The binder covered a surface of a Paenibacillus DNA-packaging protein formed by two helical stretches and the long, largely looped segment between them. Nonpolar side chains lay there among charged and polar ones. The binder itself was a helical minibinder of 80 residues.

Target sequence: MPLEDEVLDLIKQRMGLQEPVLDGLIKSYMDEIRQRILNYTRQQVVPTGLKYTWMNMTLDLLKVREYNRPEVAALLGAEAVEVKIGDTSVKLGASPSFTADVIVTGYAADLRRYRRMGWQG

Starting binder sequence: SELRRMIEERLTPRQRALGERLLRAFEKAFREAGGMSPEIRQALRDFYEFFREAVEAGGYWEYLNQIMILLKILMKRARQ

Structure prediction before any mutation:
């Protein structure tokens, strides 16, 4: 099974999803995270050793960007206690790209082990 | 103090409690940052500036919620 499909299945399992209704959305966020993993590690594909890292980073992005969805609320756990869902006095689009960059920073120790040293600049 | 003042002036009454909790959360994070990587410290500084900008722009509720969630995620990862 391709690694992308494994990560999607793991994310859906963590969210309690069996239907494909959110697959497109989840894959879009997986792609955002994939690009950042590839940039950090200088790899052409996500290494299999980063399967769960890719899953967890994508789940974190879902928590930030999609917290208003019932399917995501279960993921928030203790974080939900301090956030009031549904009060939208001004509607905004997707959060700035800094969200994914901050998430990458939080996983740097996991990613560093897979960093290629080929090009030094 | 300038950010604390803007929280009171720019945010709606409902947003102020979240803004104040965010300010306290950032203050706690900065106190802990001395034991963290330079990347985490820089991310916290950039993140604080983003929070300041959101308050200055009138405290868009979606931004304040996202900032709180993301800060908690970052600090949980930084402790590991």
């Amino acid at each position: 099974m391709p690694l992308e499909d494994e990560v999607l299945d793991l994310i859906k399992q963590r969210m309690g999803l069996q239907e494909p209704v959110l697959d497109g959305l989840i894959k879009s966020y997986m792609d955002e995270i994939r690009q950042r993993i590839l940039n950090y590690t200088r790899q052409q594909v996500v290494p299999t050793g980063l399967k769960y890292t890719w899953m967890n980073m994508t789940l974190d992005l879902l928590k930030v960007r999609e917290y208003n969805r019932p399917e995501v609320a279960a993921l928030l756990g203790a974080e939900a206690v301090e956030v009031k869902i549904g009060d939208t006095s001004v509607k905004l689009g997707a959060s700035p790209s800094f969200t994914a960059d901050v998430i990458v920073t939080g996983y740097a120790a996991d990613l560093r082990r897979y960093r290629r040293m080929g090009w030094q600049g | 103090s300038e950010l604390r003042r803007m929280i009171e002036e720019r945010l709606t009454p409902r947003q102020r409690a979240l803004g104040e909790r965010l300010l306290r959360a950032f203050e706690k994070a900065f106190r802990e940052a001395g034991g963290m990587s330079p990347e985490i410290r820089q991310a916290l500084r950039d993140f604080y500036e983003f929070f300041r900008e959101a308050v200055e722009a009138g405290g868009y509720w979606e931004y304040l919620n996202q900032i709180m969630i993301l800060l908690k995620i970052l600090m949980k990862r930084a402790r590991q």

Every structure and binding effect described here was computed, not measured. Each variant was made from, and compared with, the best design so far, called the working design. At the outset, the binder met the target mainly through its third and fourth helices.

## Variant 1: N65W

Binder N65, in the fourth helix, lay against target Y67 and hydrogen-bonded to it. Following N65W, predicted affinity decreased sharply relative to the starting design. The tryptophan touched target Y67, E82 and V83 but made no hydrogen bond, and contacts with target P96 and I103 were lost elsewhere. The large ring probably disturbed the seating of the helix, and it was not kept.

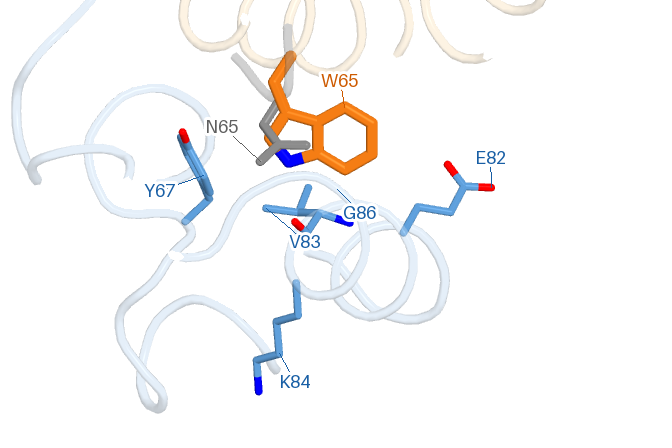
N65W is shown with the old side chain in gray, the new one in orange, and target residues including Y67, E82 and V83 in blue. Throughout, dashed lines are the polar contacts of just the one model drawn; the description keeps to bonds found in a majority of the models.

## Variant 2: I40N+Y63F+Q66L

Binder I40, in the third helix, rested on target T105, while Y63 and Q66, in the fourth, met target P96 and V64, respectively. Where I40N+Y63F+Q66L was made, computed affinity fell steeply. The variant could not be placed reliably on the target, so no contacts explained the loss and no single mutation could be blamed. The starting design remained in place.

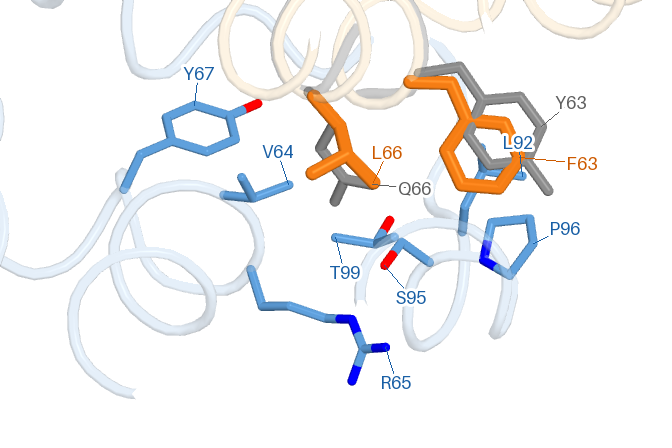
Y63F and Q66L are shown near target V64, Y67 and P96, with the variant laid onto the earlier design's pose.

## Variant 3: F50A

The ring of binder F50, in the third helix, contacted target P96 and F98. The binder bearing F50A was predicted to engage the target more tightly than the working design did. Alanine still reached target F98, and binder Q66 gained contact with target Y67. Removing a rigid ring may have let the partners settle together more comfortably. F50A was carried forward.

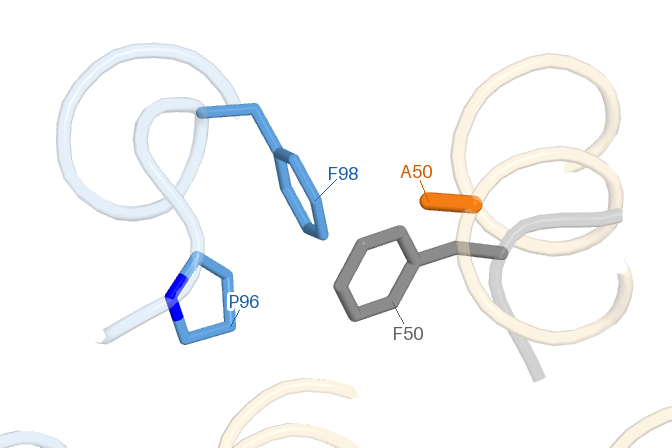
F50A is shown beside target P96 and F98.

## Variant 4: F47I+Y60D

Binder F47, in the third helix, lay on target F98, and Y60, in the following loop, touched target G93. The modelled affinity of the F47I+Y60D variant was higher than that of the working design. I47 now met target V102, while binder D60 touched target L92 and hydrogen-bonded to its backbone. Binder D46 also came against target F98. Either the compact nonpolar side chain or the new polar contact could have helped, and both mutations were retained.

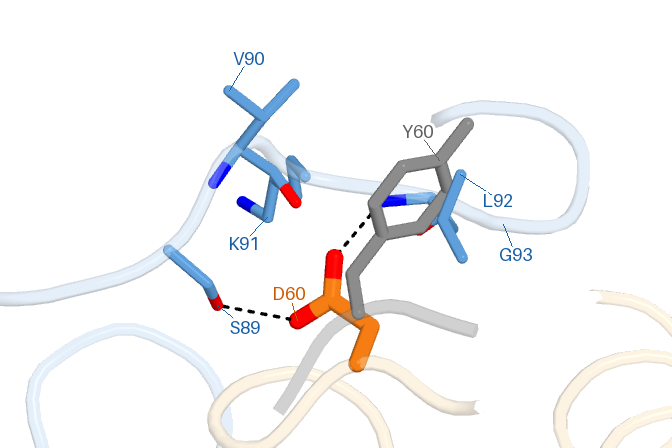
Y60D is shown alongside target V90, K91, L92 and G93.

## Variant 5: L70Y+I73A

In the fourth helix, binder L70 sat among target V64, F98, T99 and V102, and I73 leaned on target D60 and K63. Predicted affinity decreased greatly after L70Y+I73A, and the pair was dropped. No dependable bound arrangement emerged. Tyrosine may have been too large and polar for the leucine's niche, or alanine too short to replace isoleucine, but these effects were not separated.

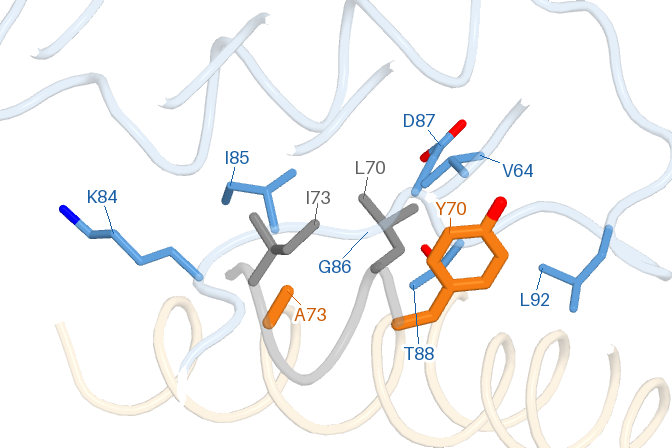
L70Y+I73A is shown with target residues including V64, K84 and L92.

## Variant 6: W61L+E62D+Y63E

At the start of the fourth helix, binder W61 touched target K84, E62 hydrogen-bonded to target Y67, N68 and T88, and Y63 lay on target L92 and G93. With W61L+E62D+Y63E, computed affinity climbed, and this became the working design.

L61 still touched target K84, D62 kept the bond to target Y67, and E63 met target V90. Elsewhere, binder R14 formed a salt bridge with target E82, and binder N65 gained a hydrogen bond to target Y67 and contact with V81. Smaller side chains plausibly fitted the target's loop better, although the benefit could be assigned only to the group.

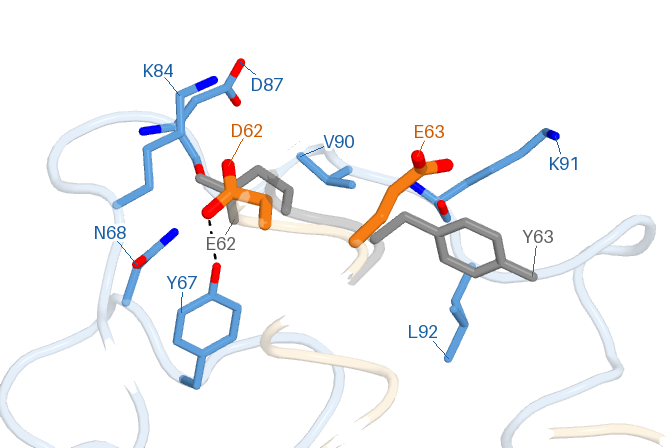
E62D and Y63E are shown near target Y67, K84, V90 and L92.

## Variant 7: E39T+L70Q

Binder E39, in the third helix, only grazed target T105, whereas L70 occupied the largely nonpolar patch around target V64 and V102. The binder bearing E39T+L70Q was expected to hold the target less tightly than the working design, and was set aside. T39 rested on target T105, and Q70 hydrogen-bonded to the backbone of target T99 but no longer reached F98. The new bond may not have repaid the cost of burying an amide, though E39T could also have contributed.

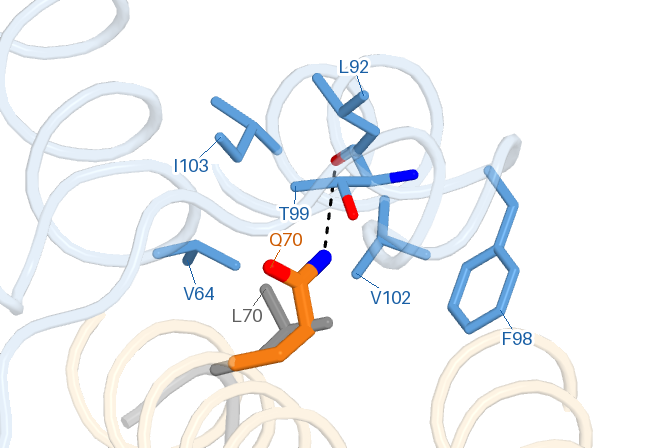
L70Q is shown among target V64, F98, T99 and V102.

## Variant 8: D60S+I69S+R77Q

Binder D60 now formed a salt bridge with target K84. In the fourth helix, I69 nestled among target K63, V64, Y67, L76 and V81, while R77 lay on target G106 and Y107, bonded to the G106 backbone and paired with target D110. The predicted affinity of the D60S+I69S+R77Q variant was far lower, and it was not pursued.

S60 had no stable partner, S69 touched only target V64, and Q77 kept its packing but neither polar interaction. Stripping the well-enclosed isoleucine down to serine seemed the likeliest cause, although it was not tested alone.

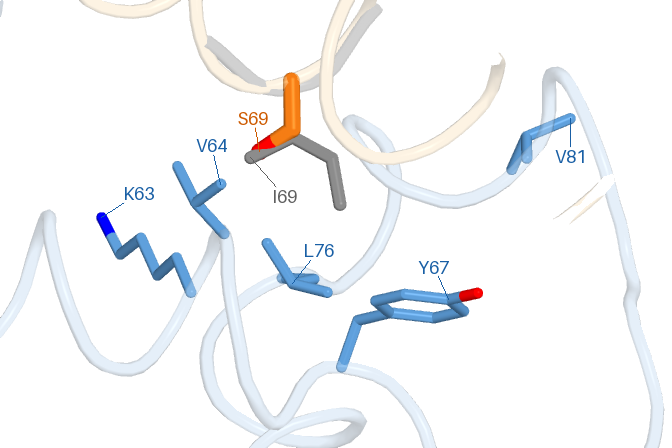
I69S is shown with target K63, V64, Y67, L76 and V81.

## Variant 9: D46I+E63D

Binder D46, in the third helix, contacted target F98, and binder E63 contacted target V90. Following D46I+E63D, modelled affinity was roughly maintained, leaving the working design unchanged. I46 still met target F98, while D63 made no lasting contact. Binder K72 replaced R14 as the salt-bridge partner of target E82. Both mutated sites appeared tolerant, unless opposing effects had cancelled.

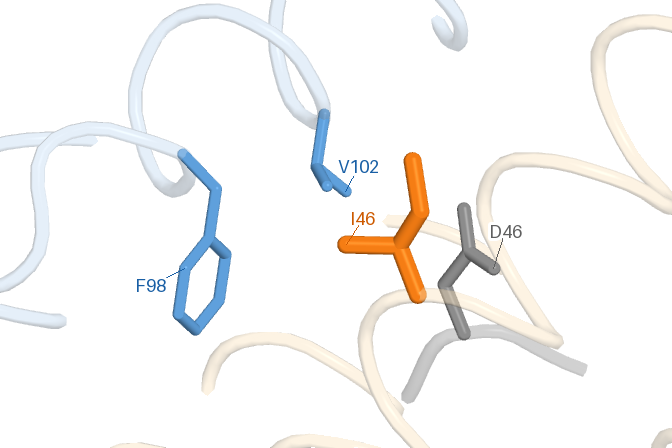
D46I is shown beside target F98 and V102.

## Variant 10: R21G+R77N

Binder R21, in the second helix, just brushed target E82, and R77 spanned target G106, Y107 and D110. Where R21G+R77N was made, predicted affinity was essentially preserved, and the working design stood. G21 had no consistent contact. N77 stayed against target G106 and Y107 and hydrogen-bonded to target D60. The salt bridge to target D110 thus seemed dispensable, or at least replaceable.

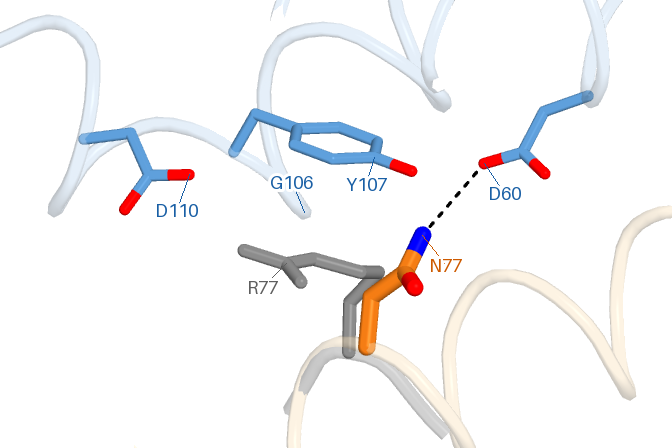
R77N is shown with target D60, G106, Y107 and D110.

## Variant 11: K76R

Binder K76, late in the fourth helix, had no regular partner on the target. The binder bearing K76R was computed to engage about as tightly as the working design, and was not adopted. Arginine formed salt bridges with target D60 and E79 but also approached the positively charged target K63. Repulsion and the cost of shedding water may have offset the attraction.

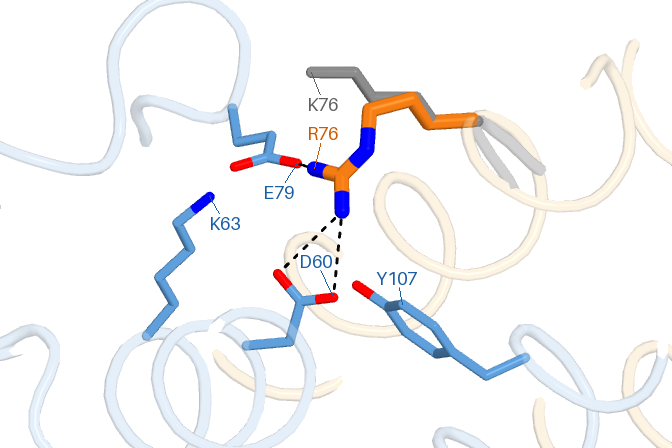
K76R is shown near target D60, K63 and E79.

## Variant 12: R77W

Binder R77 combined packing against target G106 and Y107 with a backbone hydrogen bond and the bridge to target D110. The R77W variant's predicted affinity was lower than the working design's, so arginine stayed. Tryptophan touched target V102, I103, G106 and Y107 without polar bonds, while binder L74 lost target V102 and binder I40 lost target T105. The bulky ring probably gained its contacts at the expense of existing packing.

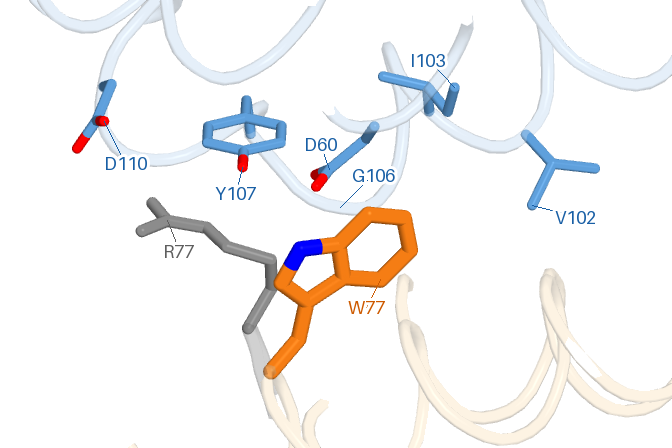
R77W is shown among target V102, I103, G106 and Y107.

## Variant 13: D62V+Q66M

Binder D62 hydrogen-bonded to target Y67 and touched K84, while binder Q66 lay against target V64, Y67 and L92. After D62V+Q66M, computed affinity held about level, and neither mutation was kept. V62 met target Y67, T88 and V90, and M66 added target V90 to the glutamine's contacts. Extra nonpolar contact may have balanced the lost hydrogen bond.

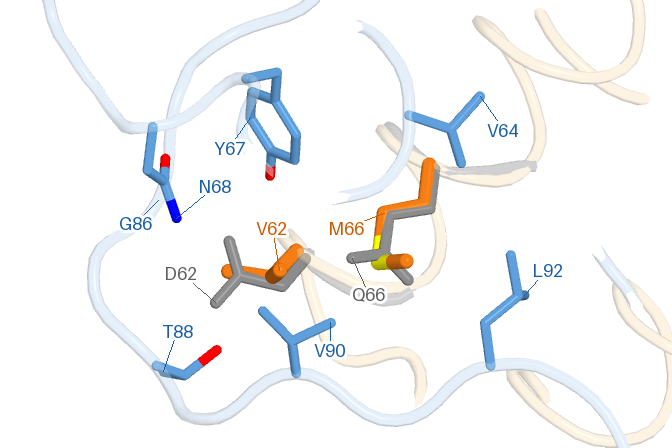
D62V+Q66M is shown with target V64, Y67, T88, V90 and L92.

## Variant 14: R21Q

Binder R21 made only glancing contact with target E82. With R21Q, expected affinity was largely preserved, and the working design was unchanged. Glutamine found no steady partner, suggesting that this peripheral position contributed little.

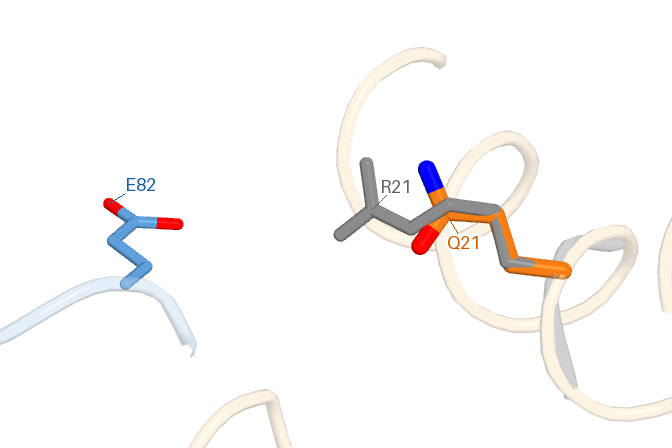
R21Q is shown with target E82.

## Variant 15: A43H

The methyl group of binder A43, in the third helix, sat against target T105. The binder bearing A43H was predicted to engage less tightly than the working design, and alanine was retained. Histidine touched target V102 and T105 and hydrogen-bonded to the latter, but binder A50 lost target F98 as binder I47 took it up. The larger side chain may have shifted the helix enough to outweigh the added bond.

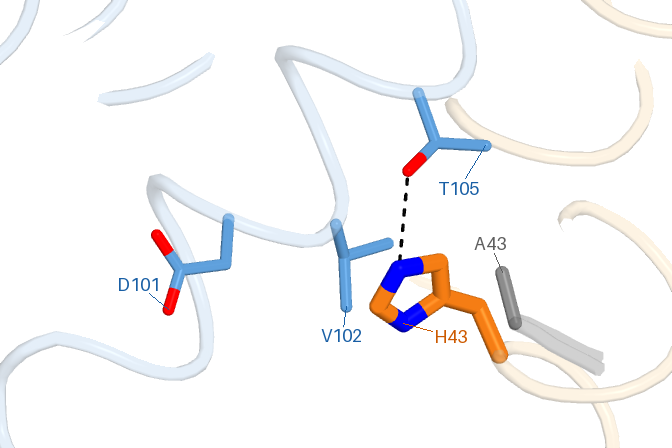
A43H is shown beside target D101, V102 and T105.

## Variant 16: R21Q+G35D+N65A

In the binder's second helix, R21 skimmed target E82 and G35 had no persistent contact. Binder N65 touched target Y67 and V81 and hydrogen-bonded to Y67 and the E82 backbone. The modelled affinity of R21Q+G35D+N65A was about the same as that of the working design, which stayed. Neither Q21 nor D35 engaged the target steadily, and A65 merely touched target Y67. The asparagine's hydrogen bonds therefore seemed unnecessary, pointing to bulk as the problem with N65W.

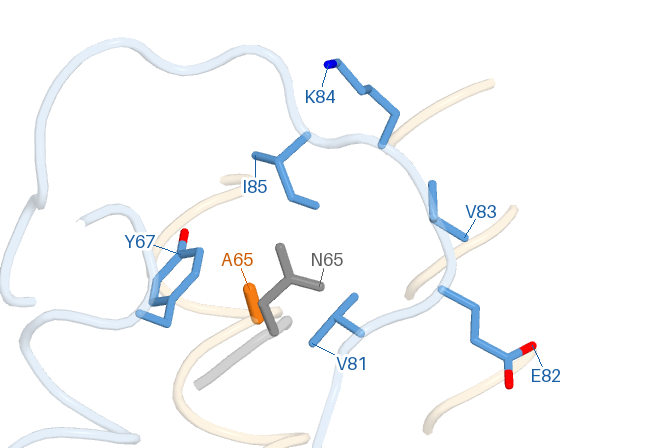
N65A is shown near target Y67, V81 and E82.

## Variant 17: R14E

Binder R14, in the second helix, formed a salt bridge with target E82. Following R14E, predicted affinity was approximately maintained, and the mutation was not taken up. Glutamate only brushed target K84, and binder N65 lost its bond to the target E82 backbone. Tolerance of a charge reversal suggested that the bridge was worth little, as is common at the edge of an interface.

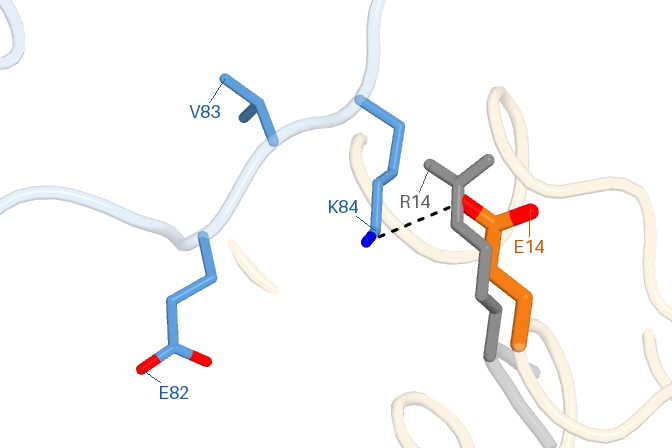
R14E is shown with target E82, V83 and K84.

## Variant 18: R21K+A50K+R77S

Binder R21 scarcely reached target E82, A50 touched target F98, and R77 contacted target G106, Y107 and D110. Where R21K+A50K+R77S was made, computed affinity was broadly preserved, and the working design remained. K21 paired with target E82, and K50 lay on target F98, perhaps fitting through its flexibility. S77 kept the packing and backbone hydrogen bond, again suggesting that the bridge to target D110 was optional.

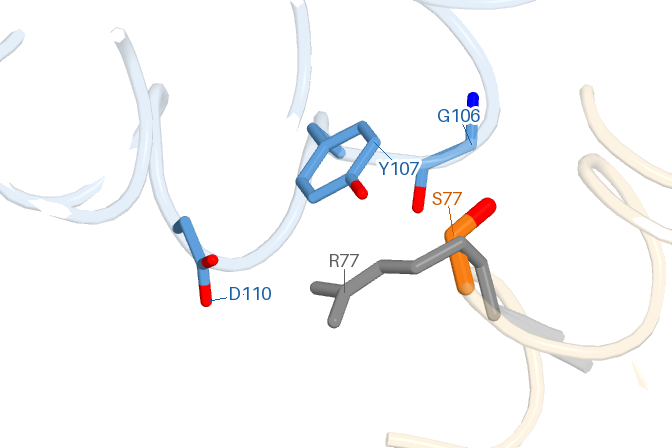
R77S is shown beside target G106, Y107 and D110.

## The resulting design and the target's preferences

The best design overall was variant 6, carrying F47I+F50A+Y60D+W61L+E62D+Y63E. Its predicted binding was far better than that of the starting design, and its interface was modelled with confidence.

Final binder sequence: SELRRMIEERLTPRQRALGERLLRAFEKAFREAGGMSPEIRQALRDIYEAFREAVEAGGDLDELNQIMILLKILMKRARQ

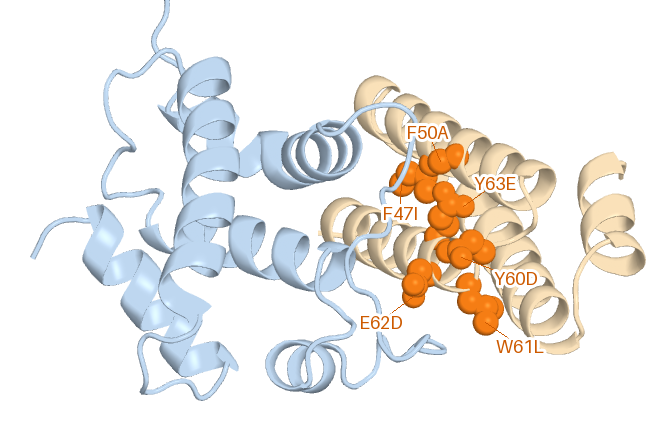
The whole final complex is shown with the target in pale blue, the binder in pale orange, and side chains that differ from the start as orange spheres.

The predictions favored a binder whose fourth helix presented aliphatic side chains: I69 among target V64, Y67, L76 and V81, and L70 among target V64, F98, T99 and V102, with binder I73 and L74 alongside. Every variant that made binder position 69 or 70 more polar fared worse, although each carried other mutations too.

Around this core, the predictions favored modest size. In the binder's third helix, that meant alanine at 43 facing target T105, isoleucine at 47 facing target V102, and alanine over phenylalanine at 50 facing target F98. Against the target's loop, they favored aspartate, leucine, aspartate and glutamate at binder positions 60 to 63 over the original, largely aromatic set.

Binder positions 14, 21 and 76 tolerated the substitutions tried, and gaining or losing their salt bridges made little predicted difference. Positions 65 and 77 accepted small side chains. The changes to avoid were polar replacements in the core and large rings at binder positions 43, 65 and 77, which lowered predicted affinity even as they made new contacts.